# Redesigning a two-helix grip on a phosphatase-like domain

Target, a beta-lactamase hydrolase-like protein phosphatase-like domain-containing protein from Pseudomonadota: MAILKLDEHLYISPQLTKADAEQIAQLGIKTVICNRPDREEESQPDFAQIKQWLEQAGVTGFHHQPVTARDIQKHDVETFRQLIGQAEYPVLAYCRTGTRCSLLWGFRRAAEGMPVDEIIRRAQAAGVNLENFRERLDNARV

Starting design, a 72-residue minibinder: SSSSSSSRRRLWRQMERQARQLAKIAKENGMSEEQAAAMFEEYADEALAGEDPKEAQEMKDAGMERLRKLLR

Predicted starting complex, target first:
């Protein structure tokens, strides 16, 4: 189980499965954001199935914001910020590996002035190595 | 083709370090071998994108093998 805290009120995870529902309930997660397109892999539970499983765990907010890491644009970062800003907390964001949701978070924090070294350090503590994206994170800083 | 020997050694160490870190996170948090392998593959593909494909595949295969051994 790799649901790990990335920021105050924000957890990230690789692809969720039914088995994650107990930990999600124990963490008190209220909102789930999926950053993964449906049908990227044949065995992948789609977002509707995840929603069905997690409603039973007490999750009441569900948002599907599919992206790919290479195509993340400023408007995607703003959408992610708005979803988190309107959400009931805590929030769990997931994709295939956690990288896309960590990047959306990282680009937002970079634009807010967080040092890139700190962004990378926090993501690594949550299991995601963003070192390969350092230049893009630098470019996002104000 | 191959970069300088110090650059290649640095990439080999990066793959080893990532494999160890992912193994640690996976054991501490109950992450499946499949999840850890997917994370390593994604990291390696991005880190090695500019390298010779044969050398990149060798480094990726070695790091993946290291990860799986650490998880067994």
């Amino acid at each position: 189980m790799a649901i790990l805290k990335l920021d105050e009120h924000l957890y990230i995870s690789p692809q969720l499965t039914k088995a994650d529902a107990e930990q999600i309930a124990q963490l008190g997660i209220k909102t789930v954001i999926c950053n993964r397109p449906d049908r990227e892999e044949e065995s992948q539970p789609d977002f509707a199935q995840i929603k069905q499983w997690l409603e039973q765990a007490g999750v009441t907010g569900f948002h599907h914001q599919p992206v790919t890491a290479r195509d993340i644009q400023k408007h995607d970062v703003e959408t992610f910020r708005q979803l988190i800003g309107q959400a009931e907390y805590p929030v769990l964001a997931y994709c295939r590996t956690g990288t896309r949701c960590s990047l959306l978070w990282g680009f937002r924090r970079a634009a807010e002035g967080m040092p890139v070294d700190e962004i990378i350090r926090r993501a690594q503590a949550a299991g995601v190595n963003l070192e390969n994206f350092r230049e893009r994170l630098d470019n996002a800083r104000v | 083709s191959s970069s300088s020997s110090s650059s290649r050694r640095r990439l080999w160490r990066q793959m080893e370090r990532q494999a160890r870190q992912l193994a640690k996170i996976a054991k501490e948090n109950g992450m499946s071998e499949e999840q850890a392998a997917a994370m390593f593959e994604e990291y390696a593909d991005e880190a090695l994108a500019g390298e010779d494909p044969k050398e990149a595949q060798e480094m990726k295969d070695a790091g993946m093998e290291r990860l799986r051994k650490l998880l067994r």

Every structure and every binding effect described here is a computed prediction; nothing was measured in a laboratory.

## Both helices and the loop between them

The first design combines two changes, Ile25 to Val on the binder's first helix and Glu42 to Ser on its second. In the starting design, Ile25 packs against the target's Gly127, while Glu42 hydrogen-bonds to the target's Thr97 and Thr99 and packs against both. The double change ranks far worse, and the starting design stays the incumbent. The model no longer settles on a credible way to dock the binder. Serine is shorter than glutamate and carries no charge, which may leave the threonines poorly held, but the pair was tried together and the blame can't be divided.

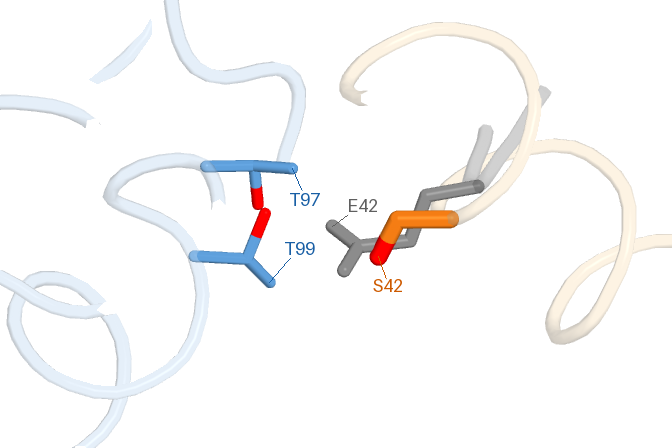
Close-up of Glu42 to Ser near the target's Thr97 and Thr99, with the old side chain in gray, the new one in orange and the target's residues in blue. Here and below, any dashes link polar atoms that lie close in one sampled model; only those that persist from model to model count as bonds in the text.

The next design makes one change, Met31 to Val, in the loop joining the binder's helices. Met31 packs against the target's Ala2, near the start of the target chain. Predicted binding is sharply reduced, and the incumbent stays. The docked arrangement is lost from the prediction. Valine is also greasy but shorter, so lost reach is a plausible reason.

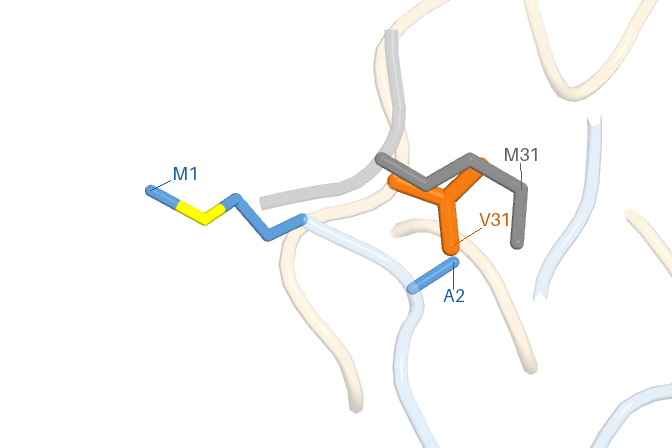
Close-up of Met31 to Val beside the target's Met1 and Ala2.

Three changes on the second helix come next: Met39 to Glu, Glu42 to Gln and Ala47 to Arg. Met39 packs against the target's Thr97, Glu42 holds Thr97 and Thr99 as before, and Ala47 only grazes the target's Asn132. This design is a much poorer predicted binder, so it is set aside. No reliable placement on the target emerges. Together the changes put a charge where Met39 was, remove one at position 42 and add bulk at position 47; any of these could contribute, and the trial doesn't separate them.

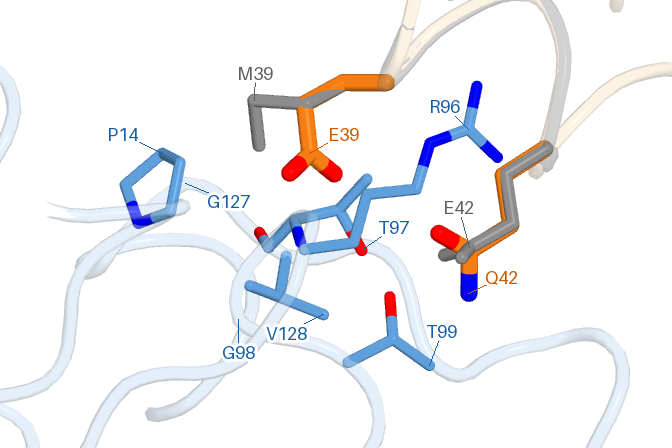
Close-up of Met39 to Glu and Glu42 to Gln, laid onto the earlier design's pose, with target residues including Arg96, Thr97, Thr99 and Gly127.

Another triple follows: Gln18 to Arg, Met39 to Arg and Ala47 to Met. Gln18, on the first helix, hydrogen-bonds to the target's Asn129 and packs on it; Met39 and Ala47 have the contacts already described. The design underperforms badly in silico, and the starting design remains the incumbent. Again the prediction gives no dependable interface. All three new side chains are larger than the ones they replace, so crowding is possible, though no single change can be singled out.

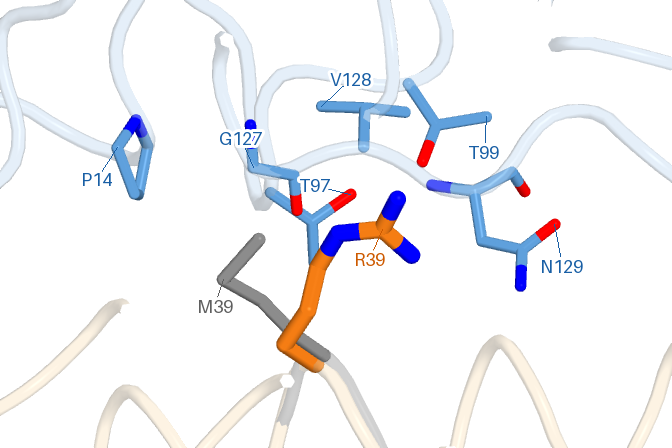
Close-up of Met39 to Arg, laid onto the earlier design's pose, near the target's Thr97, Thr99, Gly127, Val128 and Asn129.

## The first helix, from Asn132 to the start of the target chain

Attention moves to the first helix with Gln14 to Arg, Lys24 to Ala and Asn29 to His. Gln14 and Lys24 have no steady contact with the target. Asn29 packs on the target's Leu4, and its backbone hydrogen-bonds to the backbone of the target's Met1. This design ranks better and becomes the new incumbent. Arg14 now hydrogen-bonds to the target's Asn132; His29 still packs on Leu4 but loses the backbone link to Met1; Ala24 remains without steady contact. Arginine's long polar side chain may help by reaching Asn132, but the three changes arrive together and share the credit.

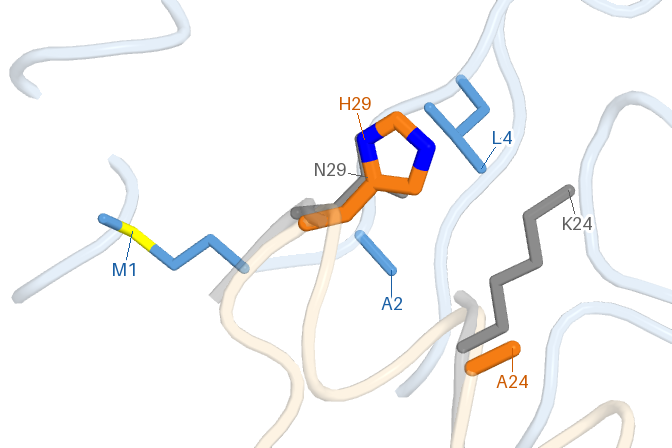
Close-up of Asn29 to His and Lys24 to Ala near the target's Met1, Ala2 and Leu4.

On this new background, one design combines Arg14 to Ile, Met31 to Trp and Tyr43 to Ala. Arg14 has its hydrogen bond to Asn132, and Met31 packs on Ala2. Tyr43, on the second helix, packs on Asn129 and Asn132 and also hydrogen-bonds to Asn132 through its own backbone. The modelled interface deteriorates severely, and the incumbent holds. The prediction loses its grip on where the binder sits. The changes remove a polar group at position 14 and most of a side chain at position 43 while adding bulk at position 31, and their effects can't be told apart.

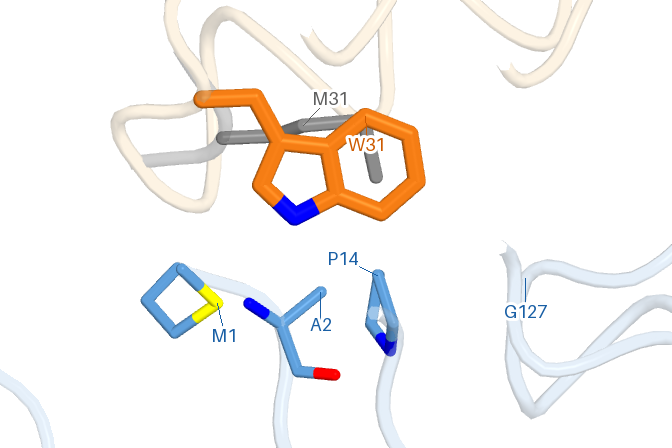
Close-up of Met31 to Trp near the target's Met1, Ala2, Pro14 and Gly127.

Glu42 to Tyr is then tried alone. In the incumbent, Glu42 hydrogen-bonds to Thr97 and Thr99 and packs on Thr97. The change ranks far worse and isn't carried forward. The binder has no trustworthy docked position with tyrosine here. A bulky aromatic ring without a negative charge seems a poor substitute for glutamate.

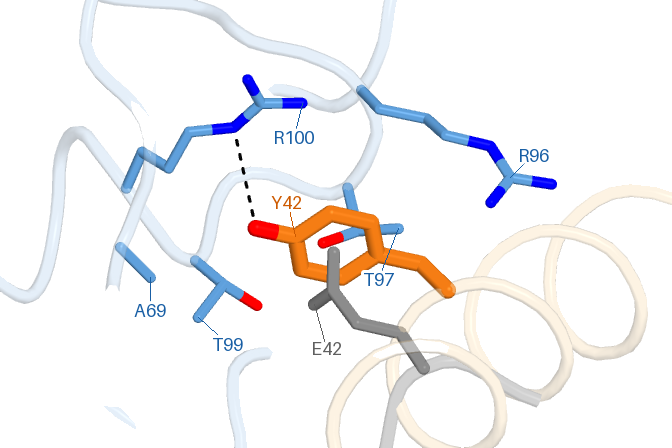
Close-up of Glu42 to Tyr among the target's Ala69, Arg96, Thr97, Thr99 and Arg100.

The next design pairs Gln21 to Val with Tyr43 to Leu. Gln21 lightly brushes the target's Gln124 and Asn129, while Tyr43 sits against Asn129 and Asn132. Predicted binding is greatly reduced, leaving the incumbent in place. No convincing interface is recovered. Both changes put a purely greasy side chain near polar asparagines, a likely mismatch, though the design can't show which matters more.

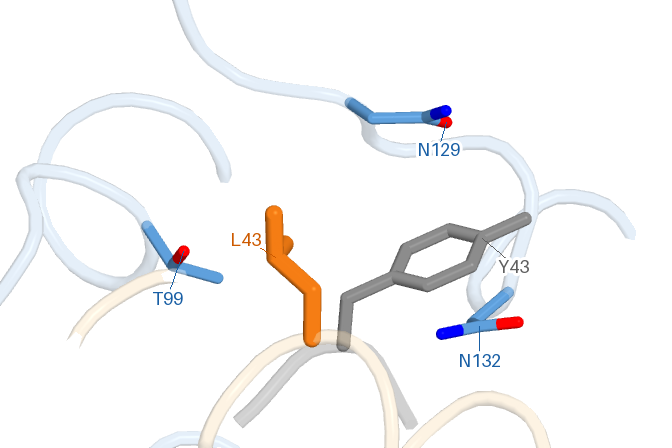
Close-up of Tyr43 to Leu, laid onto the earlier design's pose, near the target's Thr99, Asn129 and Asn132.

## Position 39 and the Gly127 to Asn129 loop

Met39 to Asn is a single change at the residue that packs on Thr97. It is a far poorer predicted binder, and the incumbent remains. Here the contacts look respectable: Asn39 still packs on Thr97 and gains a hydrogen bond to the backbone of Gly127. They don't explain the size of the drop.

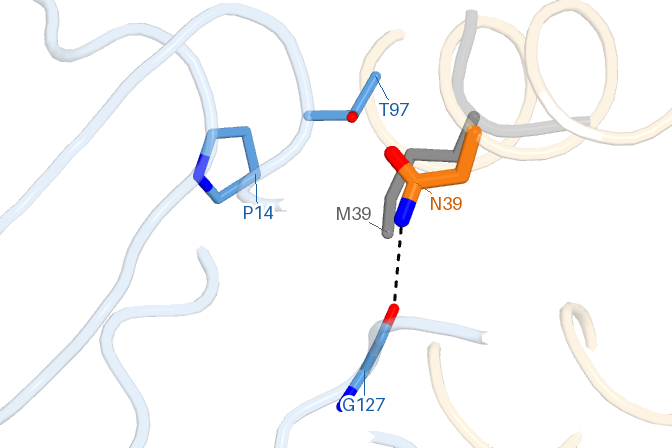
Close-up of Met39 to Asn near the target's Pro14, Thr97 and Gly127.

Met39 to Gln is next, together with Tyr43 to Asn. The old methionine packs on Thr97, and the old tyrosine packs on Asn129 and Asn132 with its backbone bonded to the latter. The pair outperforms the incumbent in silico and replaces it. The binder shifts on the target. Gln39 packs on Thr97 and Val128 and hydrogen-bonds to the backbone of Gly127 and Asn129; Asn43 hydrogen-bonds to the backbone of Asn129 and keeps its own backbone bond to Asn132. Elsewhere, Gln18 trades its contacts with Asn129 for a hydrogen bond to Asn132, Ile25 also packs on Gln124 and Asn129, and Arg14 loses its bond to Asn132. Two polar side chains probably suit this exposed backbone, but neither change is tested alone.

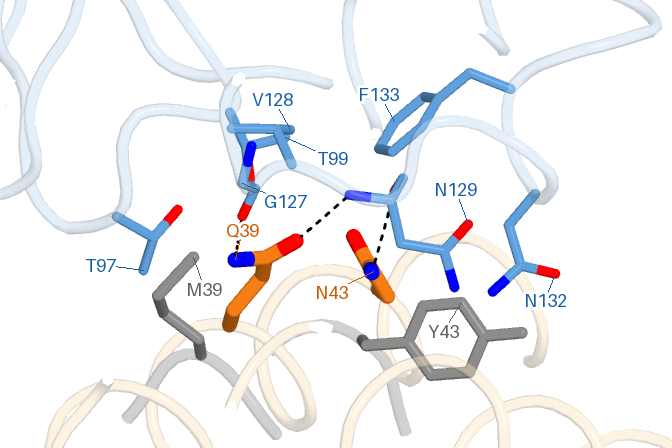
Close-up of Met39 to Gln and Tyr43 to Asn, with target residues including Thr97, Gly127, Val128, Asn129 and Asn132.

Ala49 to Gly tests the loop after the second helix, where Ala49 only skims the target's Arg70. Predicted binding is essentially unchanged, and the incumbent is kept. The faint contact disappears, which suggests that this small side chain contributes little.

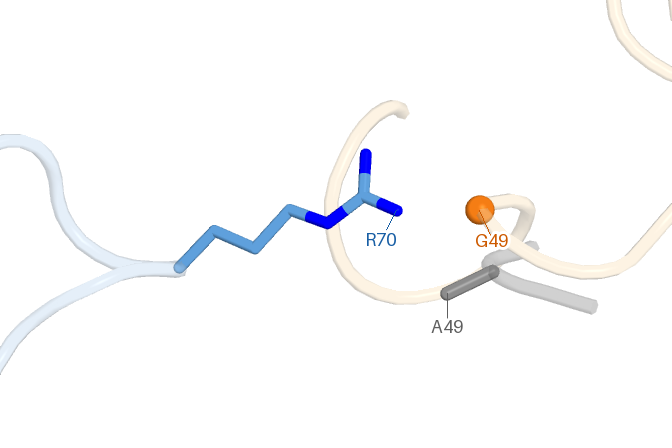
Close-up of Ala49 to Gly beside the target's Arg70.

Position 39 returns with Gln39 to Thr, made alone. Gln39 has the packing on Thr97 and Val128 and the backbone hydrogen bonds just described. The design ranks far worse, so glutamine stays. Thr39 packs only on Thr97. Glu42 gains packing on Thr97, and Asn43 a hydrogen bond to Thr99, without rescuing the prediction. Threonine is shorter than glutamine, and the lost reach toward the loop is a likely reason.

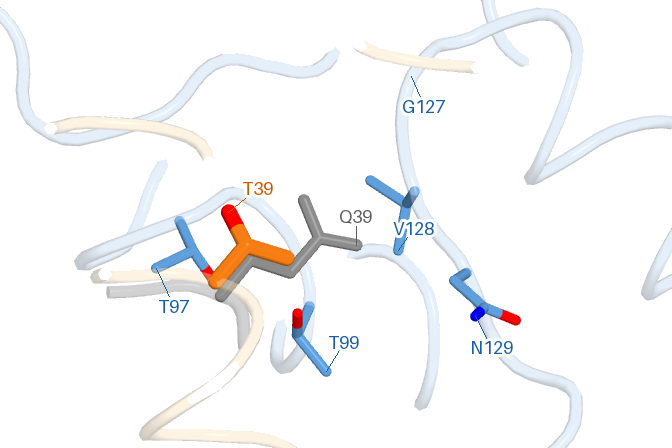
Close-up of Gln39 to Thr near the target's Thr97, Thr99, Gly127, Val128 and Asn129.

## Glutamates facing the target's arginines

Glu42 to Tyr is tried again, now on the shifted binder, where Glu42 hydrogen-bonds to Thr97 and forms a salt bridge with the target's Arg100. Once more the design is a far poorer predicted binder, and the incumbent survives. The docked arrangement falls apart in the prediction. Tyrosine can't supply the negative charge that pairs with Arg100, which is a reasonable explanation on this background.

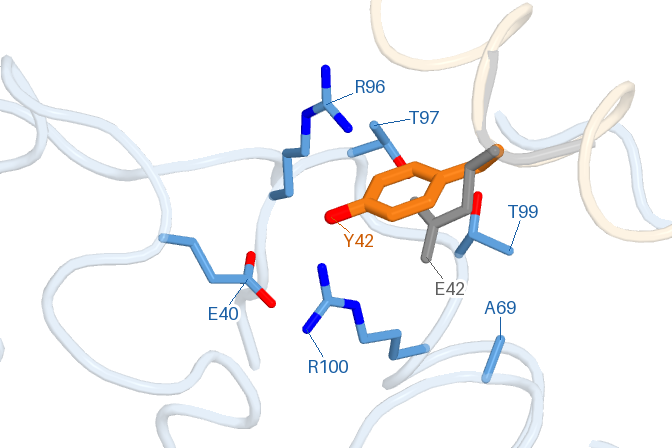
Close-up of Glu42 to Tyr, laid onto the earlier design's pose, near target residues including Arg96, Thr97, Thr99 and Arg100.

Ala38 to Gln and Glu46 to Ser are then combined. Ala38 lightly touches Arg96 and Thr97; Glu46 packs on the target's Phe133 and forms a salt bridge with its Arg136. The result is level with the incumbent, which is retained. Gln38 touches the same residues just as lightly, and Ser46 keeps the packing on Phe133 but loses the salt bridge. That charge pair may therefore matter little to the prediction, unless the change at position 38 is masking a loss.

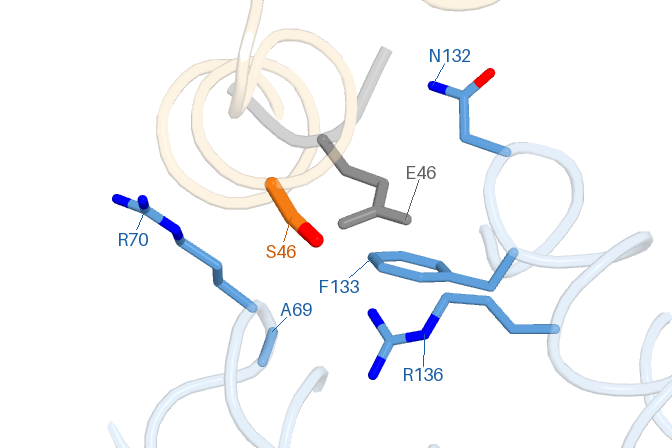
Close-up of Glu46 to Ser near the target's Ala69, Arg70, Asn132, Phe133 and Arg136.

Arg14 to Val and Glu46 to Thr come together next. Arg14 now barely meets Asn132, and Glu46 has its contacts with Phe133 and Arg136. This design ranks worse, and the incumbent stays. Val14 has no steady contact, Thr46 keeps only Phe133, and Gln39 loses its packing on Val128. The loss of two charged side chains may weaken the fit, but the trial can't apportion it.

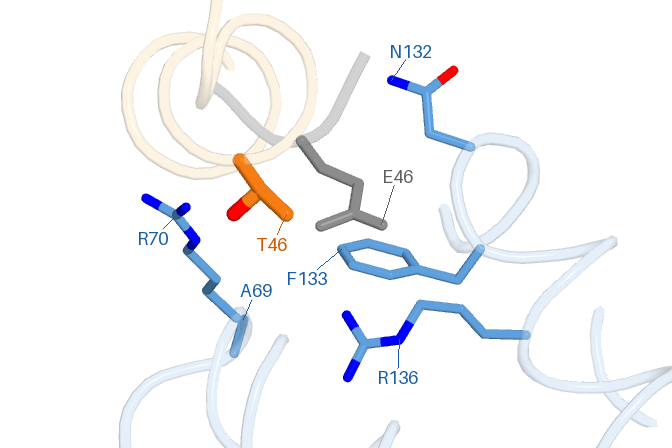
Close-up of Glu46 to Thr near the target's Ala69, Arg70, Asn132, Phe133 and Arg136.

A greasier pair follows, Gln39 to Leu and Glu46 to Leu. The old residues are the glutamine bonded to the Gly127 and Asn129 backbone and the glutamate paired with Arg136. Predicted binding is about the same, and the incumbent isn't replaced. Leu39 packs only on Thr97. Leu46 packs on the target's Ala69, Arg70, Ile72, Leu103 and Phe133, and its backbone bonds to that of Ala69. Arg17 gains a hydrogen bond to Asn132, Met31 packs on Gly127, and Glu42 packs on Thr97. New greasy packing may offset the lost polar contacts.

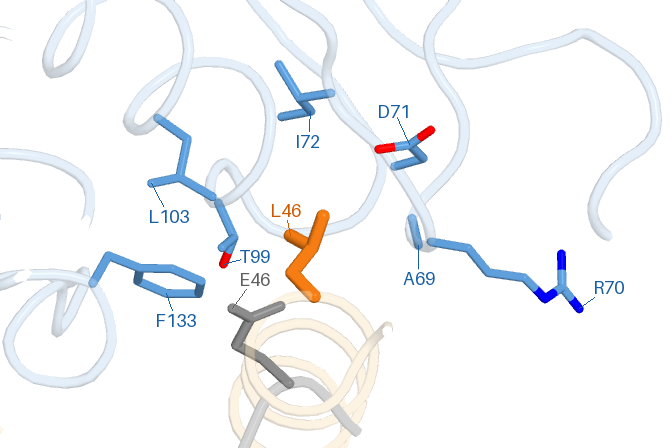
Close-up of Glu46 to Leu among the target's Ala69, Arg70, Ile72, Leu103 and Phe133.

## The first helix beside Asn129 and Asn132

Gln18 to Thr is a single change at a residue that hydrogen-bonds to Asn132. The modelled interface improves, and this design becomes the incumbent. Thr18 keeps the hydrogen bond. Arg14 now bonds to both the side chain and the backbone of Asn132, and Leu22 packs on Asn129. The smaller threonine perhaps leaves its neighbors more room while staying polar.

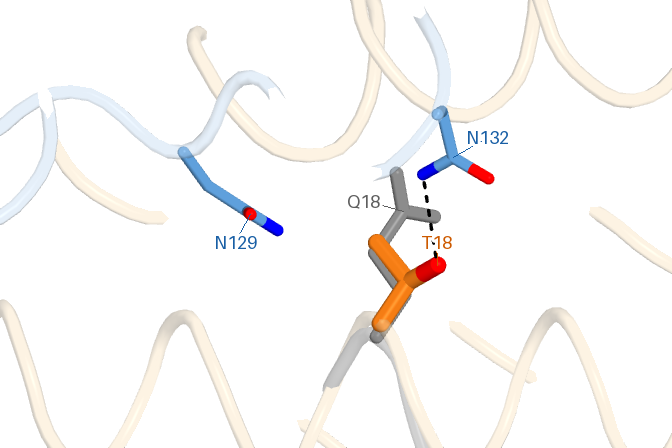
Close-up of Gln18 to Thr near the target's Asn129 and Asn132.

Gln21 to Lys, Gln35 to Ile and Glu42 to Ala are now made together. Gln21 hydrogen-bonds to Asn129 and packs on the target's Glu131, Gln35 packs on Met1, and Glu42 holds Thr97 and Arg100. The triple ranks far worse and is dropped. The model finds no stable answer for the complex. Alanine removes the charge facing Arg100, a likely contributor, but the other two changes may matter as well.

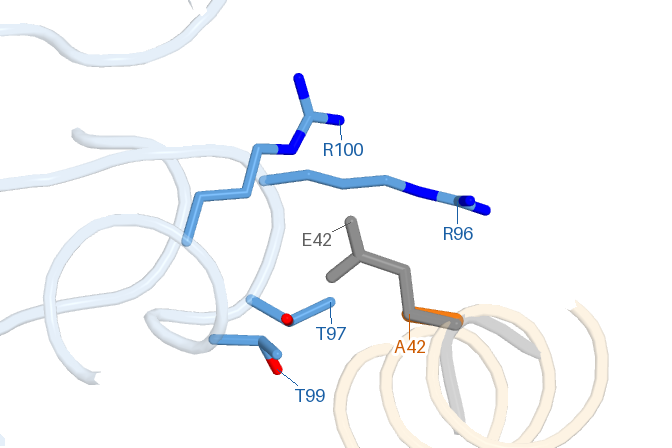
Close-up of Glu42 to Ala, laid onto the earlier design's pose, near the target's Arg96, Thr97, Thr99 and Arg100.

Finally, Glu42 to His is tried alone against the same contacts with Thr97 and Arg100. Predicted binding drops steeply, and the incumbent stands. The predicted complex is no longer well defined. Histidine is polar but lacks glutamate's negative charge, so it probably can't replace the salt bridge.

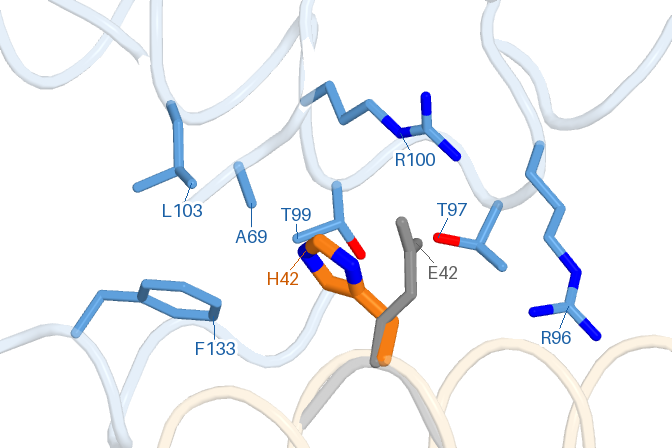
Close-up of Glu42 to His, laid onto the earlier design's pose, near target residues including Arg96, Thr97, Thr99 and Arg100.

The best design overall is therefore the one that gained Thr18. It also carries Arg14, Ala24, His29, Gln39 and Asn43, and it ranks far better than the starting design in silico.

Final design: SSSSSSSRRRLWRRMERTARQLAAIAKEHGMSEEQAAAQFEENADEALAGEDPKEAQEMKDAGMERLRKLLR

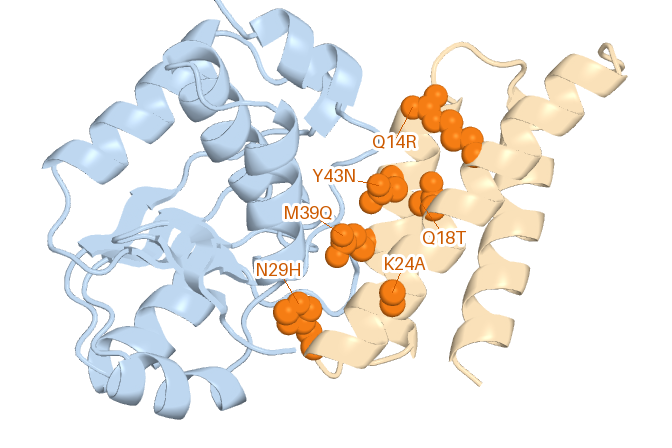
The whole final complex, with the target in pale blue, the binder in pale orange and the side chains that differ from the start as orange spheres.

## What this target wants from a binder

The predictions favor a negative charge at binder position 42, facing the target's Thr97 and Arg100. Every replacement tried there fares far worse, and tyrosine and histidine do so on their own. Glutamate is the residue to keep.

Position 39 favors a side chain with reach and no charge. Glutamine suits the Gly127 to Asn129 backbone, and leucine holds level when paired with Leu46. The shorter asparagine and threonine each fail alone; glutamate and arginine fail only in combinations, so the case against charge is weaker.

Near the target's Asn129 and Asn132, modest polar side chains look promising. Thr18 helps by itself, while Asn43 helps alongside Gln39. Arg14 joins this polar cluster in the final design, though its own value is never isolated. Alanine or leucine at position 43 and arginine at position 18 appear only in poor combinations, which calls for caution rather than a firm rule.

In the loop between the helices, Met31 is worth keeping near the start of the target chain: valine alone is much worse, and tryptophan fails in company. Position 46 is more forgiving. Its salt bridge with Arg136 seems expendable, and either a small polar residue or a greasy one can hold level in the combinations tried. Position 49 tolerates glycine and offers little to gain.